# Fitting a minibinder to a DUF559 domain-containing protein

The surface we set out to cover had two parts: a loop carrying prolines, a tryptophan and several charged residues, and a neighbouring helical stretch where leucines lay among polar side chains. It belonged to a DUF559 domain-containing protein from Actinomycetes, and a 63-residue minibinder faced it with its second and third helices.

Target sequence: MVDRTASDEHYVLDLCDGVLGMSSCRQATFDWLRGDPSPLRPLGTKLPVDGFWSDLKLVVEFQEEQHSKPSPFFDRRQTVSGVGRGEQRRLYDERKRLLIPEHGLKLVVIEKSAFVVKSRRIRRDPTRDIAVVREHLGKARLTML

Starting binder: SFEEEIKRLKKAIKRGDPKAAGKLLAALYYYAMKVDRKKRRKIVKLIDEAIKAIEEKLKREKQ

Structure prediction before any mutation:
Amino acid sequence: MVDRTASDEHYVLDLCDGVLGMSSCRQATFDWLRGDPSPLRPLGTKLPVDGFWSDLKLVVEFQEEQHSKPSPFFDRRQTVSGVGRGEQRRLYDERKRLLIPEHGLKLVVIEKSAFVVKSRRIRRDPTRDIAVVREHLGKARLTML
Amino acid sequence: SFEEEIKRLKKAIKRGDPKAAGKLLAALYYYAMKVDRKKRRKIVKLIDEAIKAIEEKLKREKQ
């Protein structure tokens, strides 16, 4: 268990903390950001975001490999909302993209593919990886303002 | 129609039917994806208000 170091998500968010000089709230939720209802949960469940810096009004989402283009046949039959699990994730990601700015927060999406990846994990090089994170955080300031 | 969905949502909330209200709330999330920014802002406000109202009803049922 010595090498149970952070997942790629935690690693990237740790880099963001370092670049920004403050710690994020991990897996933060907002009352207005929810998944679709289920029989036991009429309001669904709150959808967590990966990292939230409240003083900066900033949300960072680390996006791992996207699945192949969803199959309409399989995807549509397997959820409460009538869409497949792959399409549901796309819809929830789009929900985040639309609702987070409407609540006065910045959203930065950092994809795993922005890093050097080997065997489905980031081949970690903090110097190189900090530059990737810094670019994303800087670009968001230019595009979101 | 969208206006009919809003009326159904408000009615479900008033009569204390959170399952029906939840389904109508989900529809508002999907409508927000399909409209321009001005209409989306209005839908988001309705979403926020509906969530608060449904939560209040659910709290009372727990009491």
């Amino acid at each position: 268990m010595v090498d149970r170091t952070a997942s790629d998500e935690h690693y990237v968010l740790d880099l963001c903390d370092g670049v920004l000089g403050m710690s994020s709230c991990r897996q933060a939720t907002f009352d207005w950001l929810r998944g679709d209802p289920s029989p036991l949960r009429p309001l669904g469940t709150k959808l967590p975001v990966d990292g939230f810096w409240s003083d900066l009004k900033l949300v960072v989402e680390f996006q791992e490999e996207q699945h192949s283009k969803p199959s309409p046949f399989f995807d549509r039959r397997q959820t409460v909302s009538g869409v497949g699990r792959g399409e549901q994730r796309r819809l929830y990601d789009e929900r985040k993209r639309l609702l987070i700015p409407e609540h006065g927060l910045k959203l930065v999406v950092i994809e795993k593919s922005a890093f050097v990846v080997k065997s489905r994990r980031i081949r970690r090089d903090p110097t190189r990886d900090i530059a990737v994170v810094r670019e994303h955080l800087g670009k968001a300031r230019l595009t979101m303002l | 129609s969208f206006e009919e969905e809003i009326k159904r949502l408000k009615k479900a909330i008033k009569r204390g039917d959170p399952k029906a209200a939840g389904k109508l709330l989900a529809a508002l999330y999907y409508y927000a994806m399909k409209v321009d920014r001005k209409k989306r802002r209005k839908i988001v406000k309705l979403i926020d208000e509906a969530i608060k109202a449904i939560e209040e009803k659910l709290k009372r049922e727990k009491q």

All structures and outcomes here came from a prediction model and its scoring of the interface, and none was confirmed by experiment. A script chose the mutations, and each candidate was compared with its parent, the best design up to that point.

## The loop around W32 and R34

We began in the binder's helix 3 with I51L, and predicted affinity fell. Isoleucine had rested against the target's D31, W32 and R34. Leucine, the same size but branched one carbon farther out, kept W32 and R34 and let go of D31. The salt bridge from binder E55 to target R34 also disappeared, so a small change of shape seemed to disturb a neighbour too.

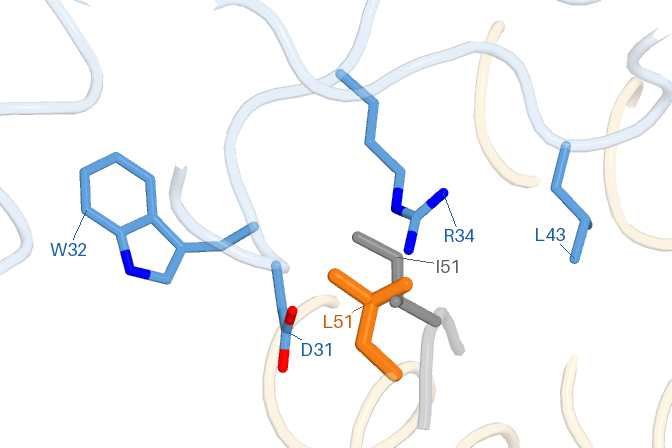
I51L beside target D31, W32, R34 and L43, with the old side chain in gray, the new one in orange and target residues in blue. Here and below, any dashes link polar atoms that lie close in one sampled model; the discussion ignores those that don't recur across predictions.

The next candidate combined K19A, A21L and I51L, and it was superior by the score. In helix 2, K19 had only grazed target P42, whereas A19 settled against P39. Position 21 had no steady target contact before or after, and L51 repeated its earlier losses. Elsewhere, binder L25 and Y29 gained target P37 and binder I54 gained P42, although binder D48 stopped packing against H103.

Closer packing on the prolines may have paid for those losses. Since I51L had scored worse alone, the benefit presumably required one or both of the other mutations, but we could not separate them. All three were carried into the new parent.

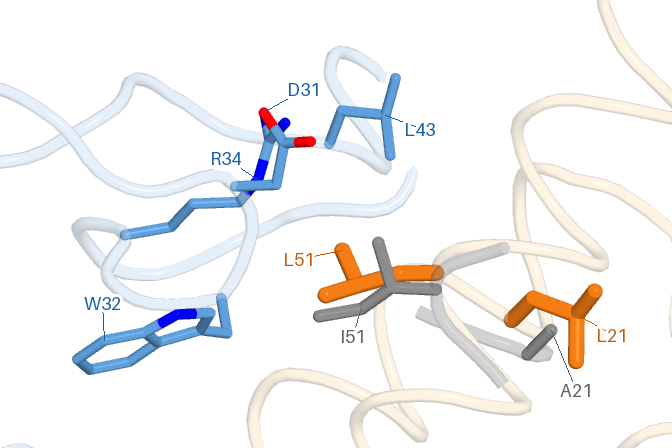
I51L and A21L, shown with target D31, W32, R34 and L43.

## Hydrophobic contacts at P37, L99 and the loop

With L25F, predicted affinity dropped sharply. Binder L25 had lain against target P37, and with phenylalanine the model could not place the binder with confidence. Aromatic rings often stack well on proline, but that general preference did not help here, and we had no reliable contacts to say why.

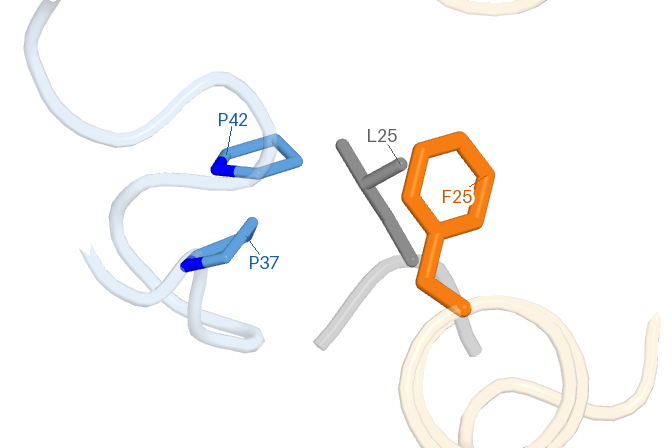
L25F laid onto the parent's pose, near target P37 and P42.

I47M, in helix 3, was predicted to impair binding severely. Isoleucine had hardly reached target L99, and the longer methionine did pack against it. Meanwhile, helix 2 lost the contacts of A19 with target P39 and L25 with P37, along with the hydrogen bond from Y29 to the backbone of target W32. Filling one gap apparently unsettled the fit across the interface.

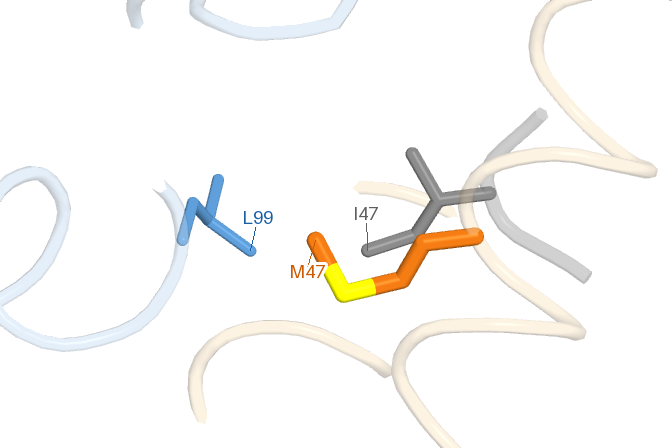
I47M next to target L99.

Back at position 51, L51F was inferior by the score. The ring kept target R34 and reached P37 and L43, but gave up W32, and the binder shifted. Binder A32 and V44 picked up target L98, and L58 picked up P42, while A19 and A26 lost their proline contacts and Y29 its bond to W32. The site seemed to accommodate a ring only through an unfavourable rearrangement.

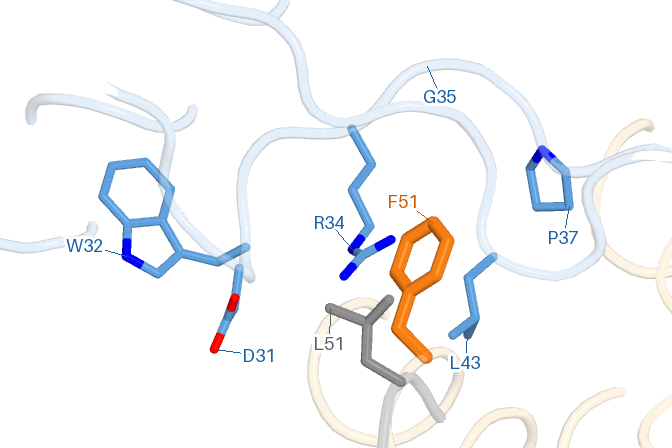
L51F among target D31, W32, R34, G35, P37 and L43.

## Helix 2 along the proline-rich loop

Y29F gave a much lower predicted affinity. The binder's tyrosine had bridged both parts of the site, touching R34 and P37 in the loop and R95 and L99 in the helix while hydrogen bonding to the W32 backbone. Phenylalanine lacks only the hydroxyl, yet no dependable binding arrangement emerged. That suggested the polar tip helped to locate the ring.

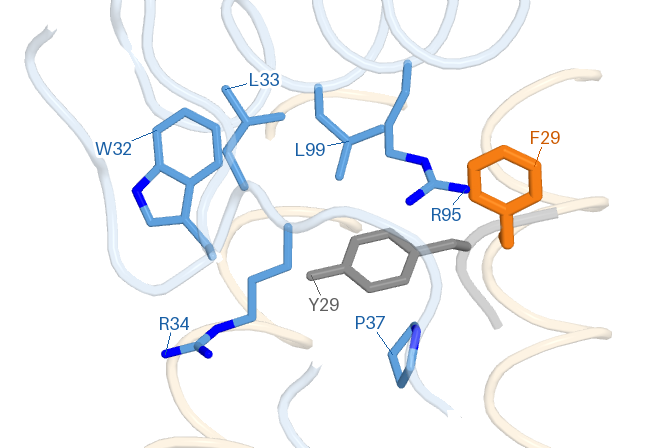
Y29F laid onto the parent's pose, with target W32, L33, R34, P37, R95 and L99.

One residue along, Y30R was far inferior by the score. Binder Y30 had both packed against target D36 and hydrogen bonded to it. You might expect arginine to pair with an aspartate, but it found no lasting partner. Binder L58 gained target P42, while A26 lost P37 and Y29 lost both R34 and its bond to W32. A flexible, charged side chain was apparently a poor substitute for the ring.

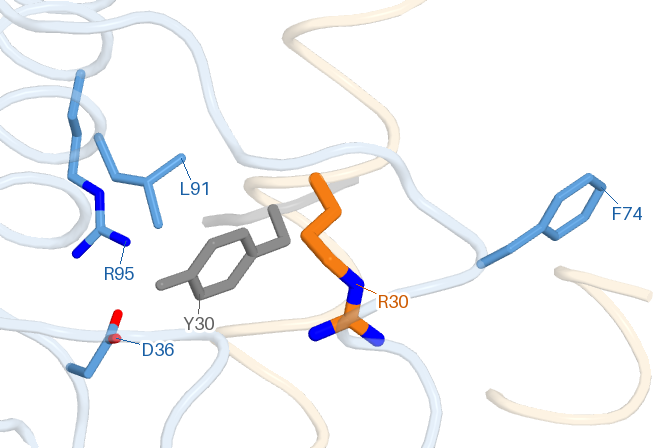
Y30R with target D36, F74, L91 and R95.

For G22Y, predicted affinity was lower. The binder's glycine had skimmed target P37, S38 and P42, and tyrosine packed against all three as well as P39. However, binder A19 lost P39, and Y29 lost R34 and P37. The added bulk may have acted as a wedge, making its own contacts at its neighbours' expense.

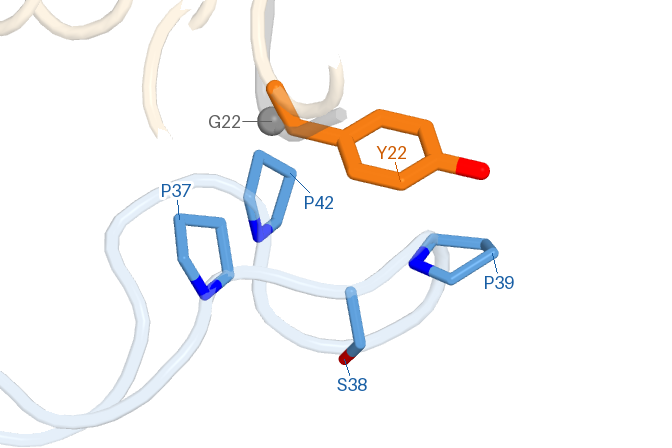
G22Y against target P37, S38, P39 and P42.

## Across the site from E102 to P37

R40E was predicted to impair binding greatly. Binder R40, in helix 3, had lain along target L98 and E102, and the glutamate version could not be positioned reliably. Repulsion was a plausible cause, since the mutation put a negative charge near E102 and also shortened the side chain available to cover L98.

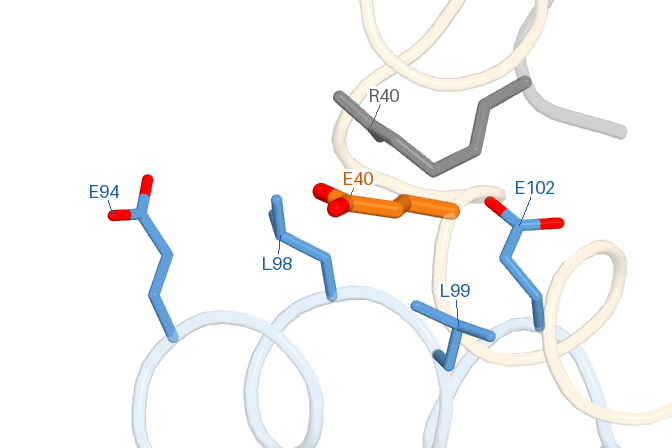
R40E laid onto the parent's pose, near target E94, L98, L99 and E102.

Then came P18T, L25M and R41K together, and predicted affinity fell steeply. T18 sat more firmly on target P42 than proline had, but M25 nearly lost P37. Binder R41 had formed a salt bridge with target E102, which lysine scarcely reached despite carrying the same charge.

The binder also moved, gaining contacts through A32 and L58 and losing the proline contacts of A19 and A26 and the Y29 bond to W32. We could not assign the decline to any single mutation.

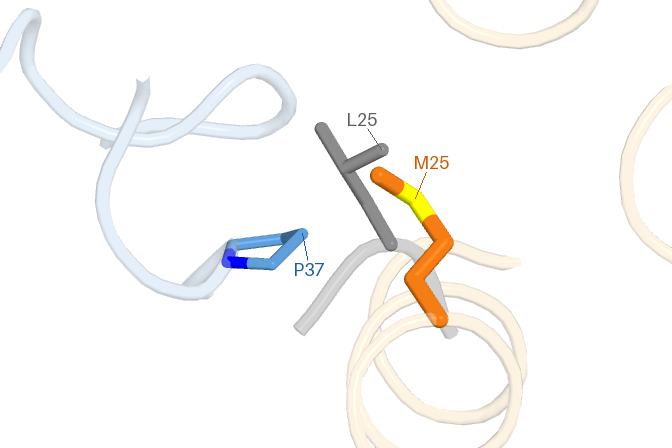
L25M near target P37, with the parent binder laid onto the new pose.

With L25Y, predicted affinity rose. Where leucine had touched target P37, tyrosine lay against R95, and the binder took up a new position. Binder L21 now covered P37, and L28 met the target's L98 and L99. The proline contacts of A19 and A26 were lost, as was the Y29 bond to W32, so that bond was dispensable in this arrangement.

An aromatic face suits the flat end of an arginine, but phenylalanine had offered one too. The hydroxyl presumably made the difference, perhaps by suiting the polar surroundings, although no hydrogen bond from Y25 was seen. This candidate became the parent.

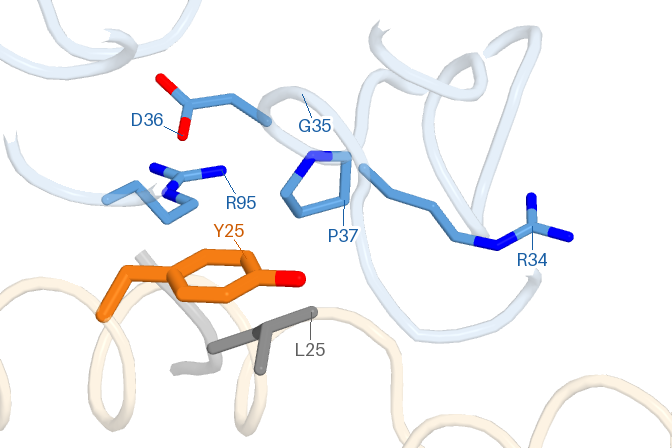
L25Y with target R34, G35, D36, P37 and R95, the earlier binder laid onto the new pose.

## The helical face at L98 and E102

L28F was inferior to this parent by the score. Like the leucine it replaced, the binder's phenylalanine packed against target L98 and L99. But binder Y29 stopped packing on target L91 and E94, and R41 on E102. The larger ring reached no new partner and may have propped its neighbours away from the helix.

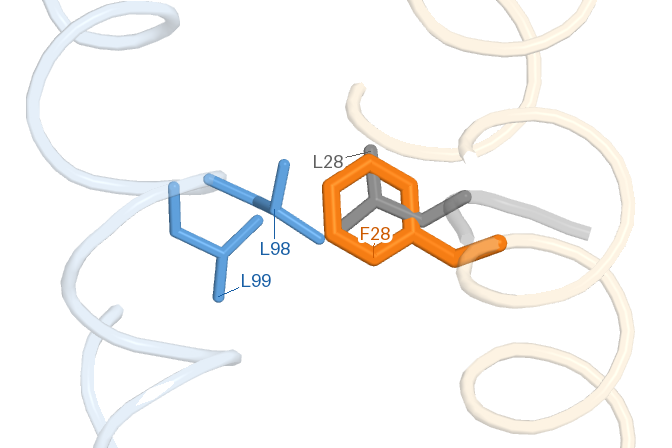
L28F against target L98 and L99.

R41Q left predicted affinity far lower. The binder's arginine had both packed against target E102 and formed a salt bridge with it, while the shorter, neutral glutamine made only glancing contact. No other contact change accompanied it, which pointed to this charge pair as an important anchor. The weak contact made earlier by lysine hinted that arginine's reach and shape mattered too.

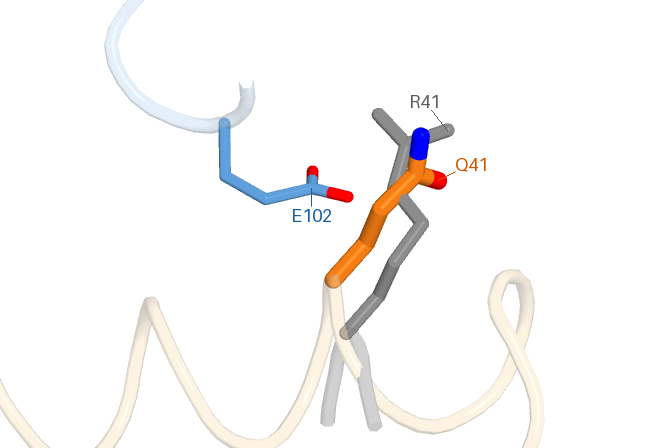
R41Q beside target E102.

## Helix 2 against R95 and P37

Y25D was predicted to impair binding heavily. The binder's tyrosine had rested on target R95, and although aspartate offered the opposite charge, the model found no trustworthy arrangement for the complex. Aspartate is short and has little surface to pack with, so polarity without a ring appeared insufficient here.

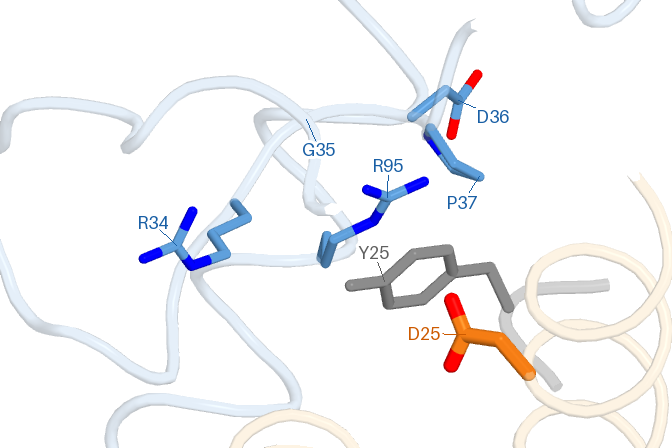
Y25D laid onto the parent's pose, with target R34, G35, D36, P37 and R95.

With L21V, predicted affinity fell a long way. Binder L21 had covered target P37, but valine met L43 instead as the binder shifted. Binder P18 gained L43, A26 regained P37 and Y29 gained L99, while Y25 came off R95 and L28 off both leucines. Leucine's extra reach seemed to support the arrangement that had arrived with Y25.

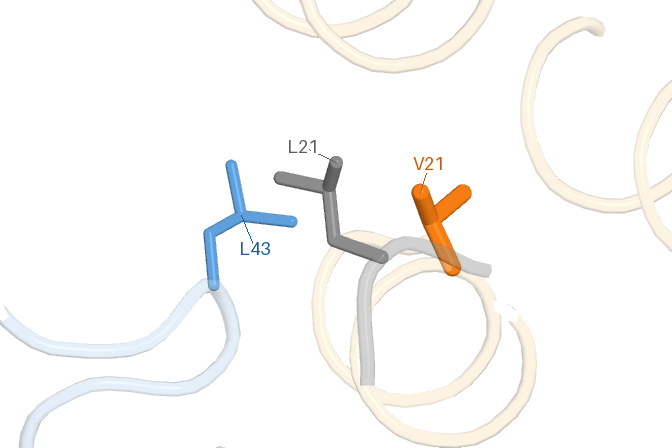
L21V near target L43, with the parent binder laid onto the new pose.

L21R was also far inferior by the score. It put a long, charged side chain where leucine had made a nonpolar contact with target P37, and the binder's placement became uncertain. Length alone was apparently not enough, perhaps because a proline ring offers nothing to satisfy a charge.

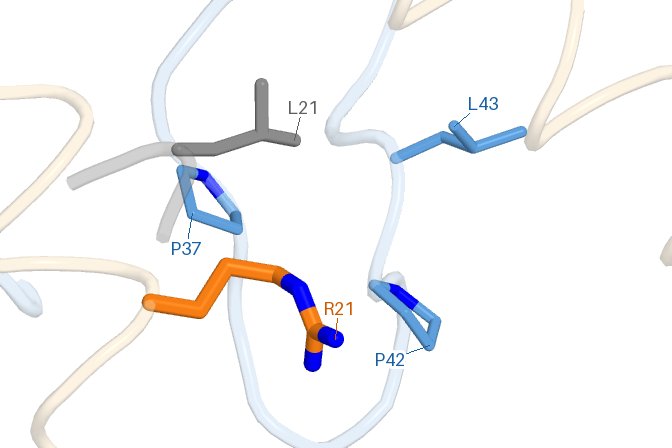
L21R laid onto the parent's pose, near target P37, P42 and L43.

## The whole interface

The best design overall was the L25Y candidate, carrying K19A, A21L, L25Y and I51L. Its predicted affinity was far higher than that of the starting binder, and its interface was modelled with confidence.

Final binder: SFEEEIKRLKKAIKRGDPAALGKLYAALYYYAMKVDRKKRRKIVKLIDEALKAIEEKLKREKQ

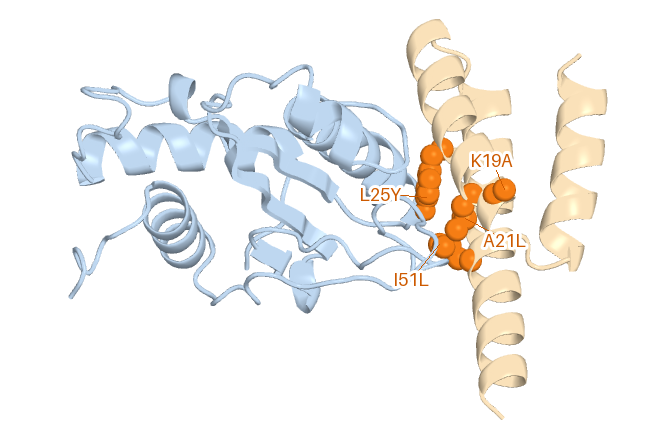
The final complex, with the target in pale blue, the binder in pale orange and side chains that differ from the start as orange spheres.

On the target's loop, the predictions favored nonpolar side chains of moderate size. Binder L21 covered P37, L51 lay against W32, R34 and L43, and P18, I54 and L58 gathered around P42.

On the target's helical face, they favored tyrosines at binder positions 25 and 29, both against R95. In the final arrangement, Y29 also hydrogen bonded to R95 and the backbone of L91. Binder L28, A32 and V44 covered the L98 and L99 patch, R41 paired with E102, and D48 hydrogen bonded to H103. Y30 and R40 had resisted replacement in an earlier parent, although neither was among the final contacts.

The predictions argued against extra bulk at binder positions 22, 28 and 51, methionine at 47, and phenylalanine at 25 or 29. They also disfavored valine or arginine at 21, aspartate at 25, and the loss of positive charge facing E102. Above all, they favored side chains that let the binder sit on the loop and the helix together, since a new local contact often came with losses elsewhere.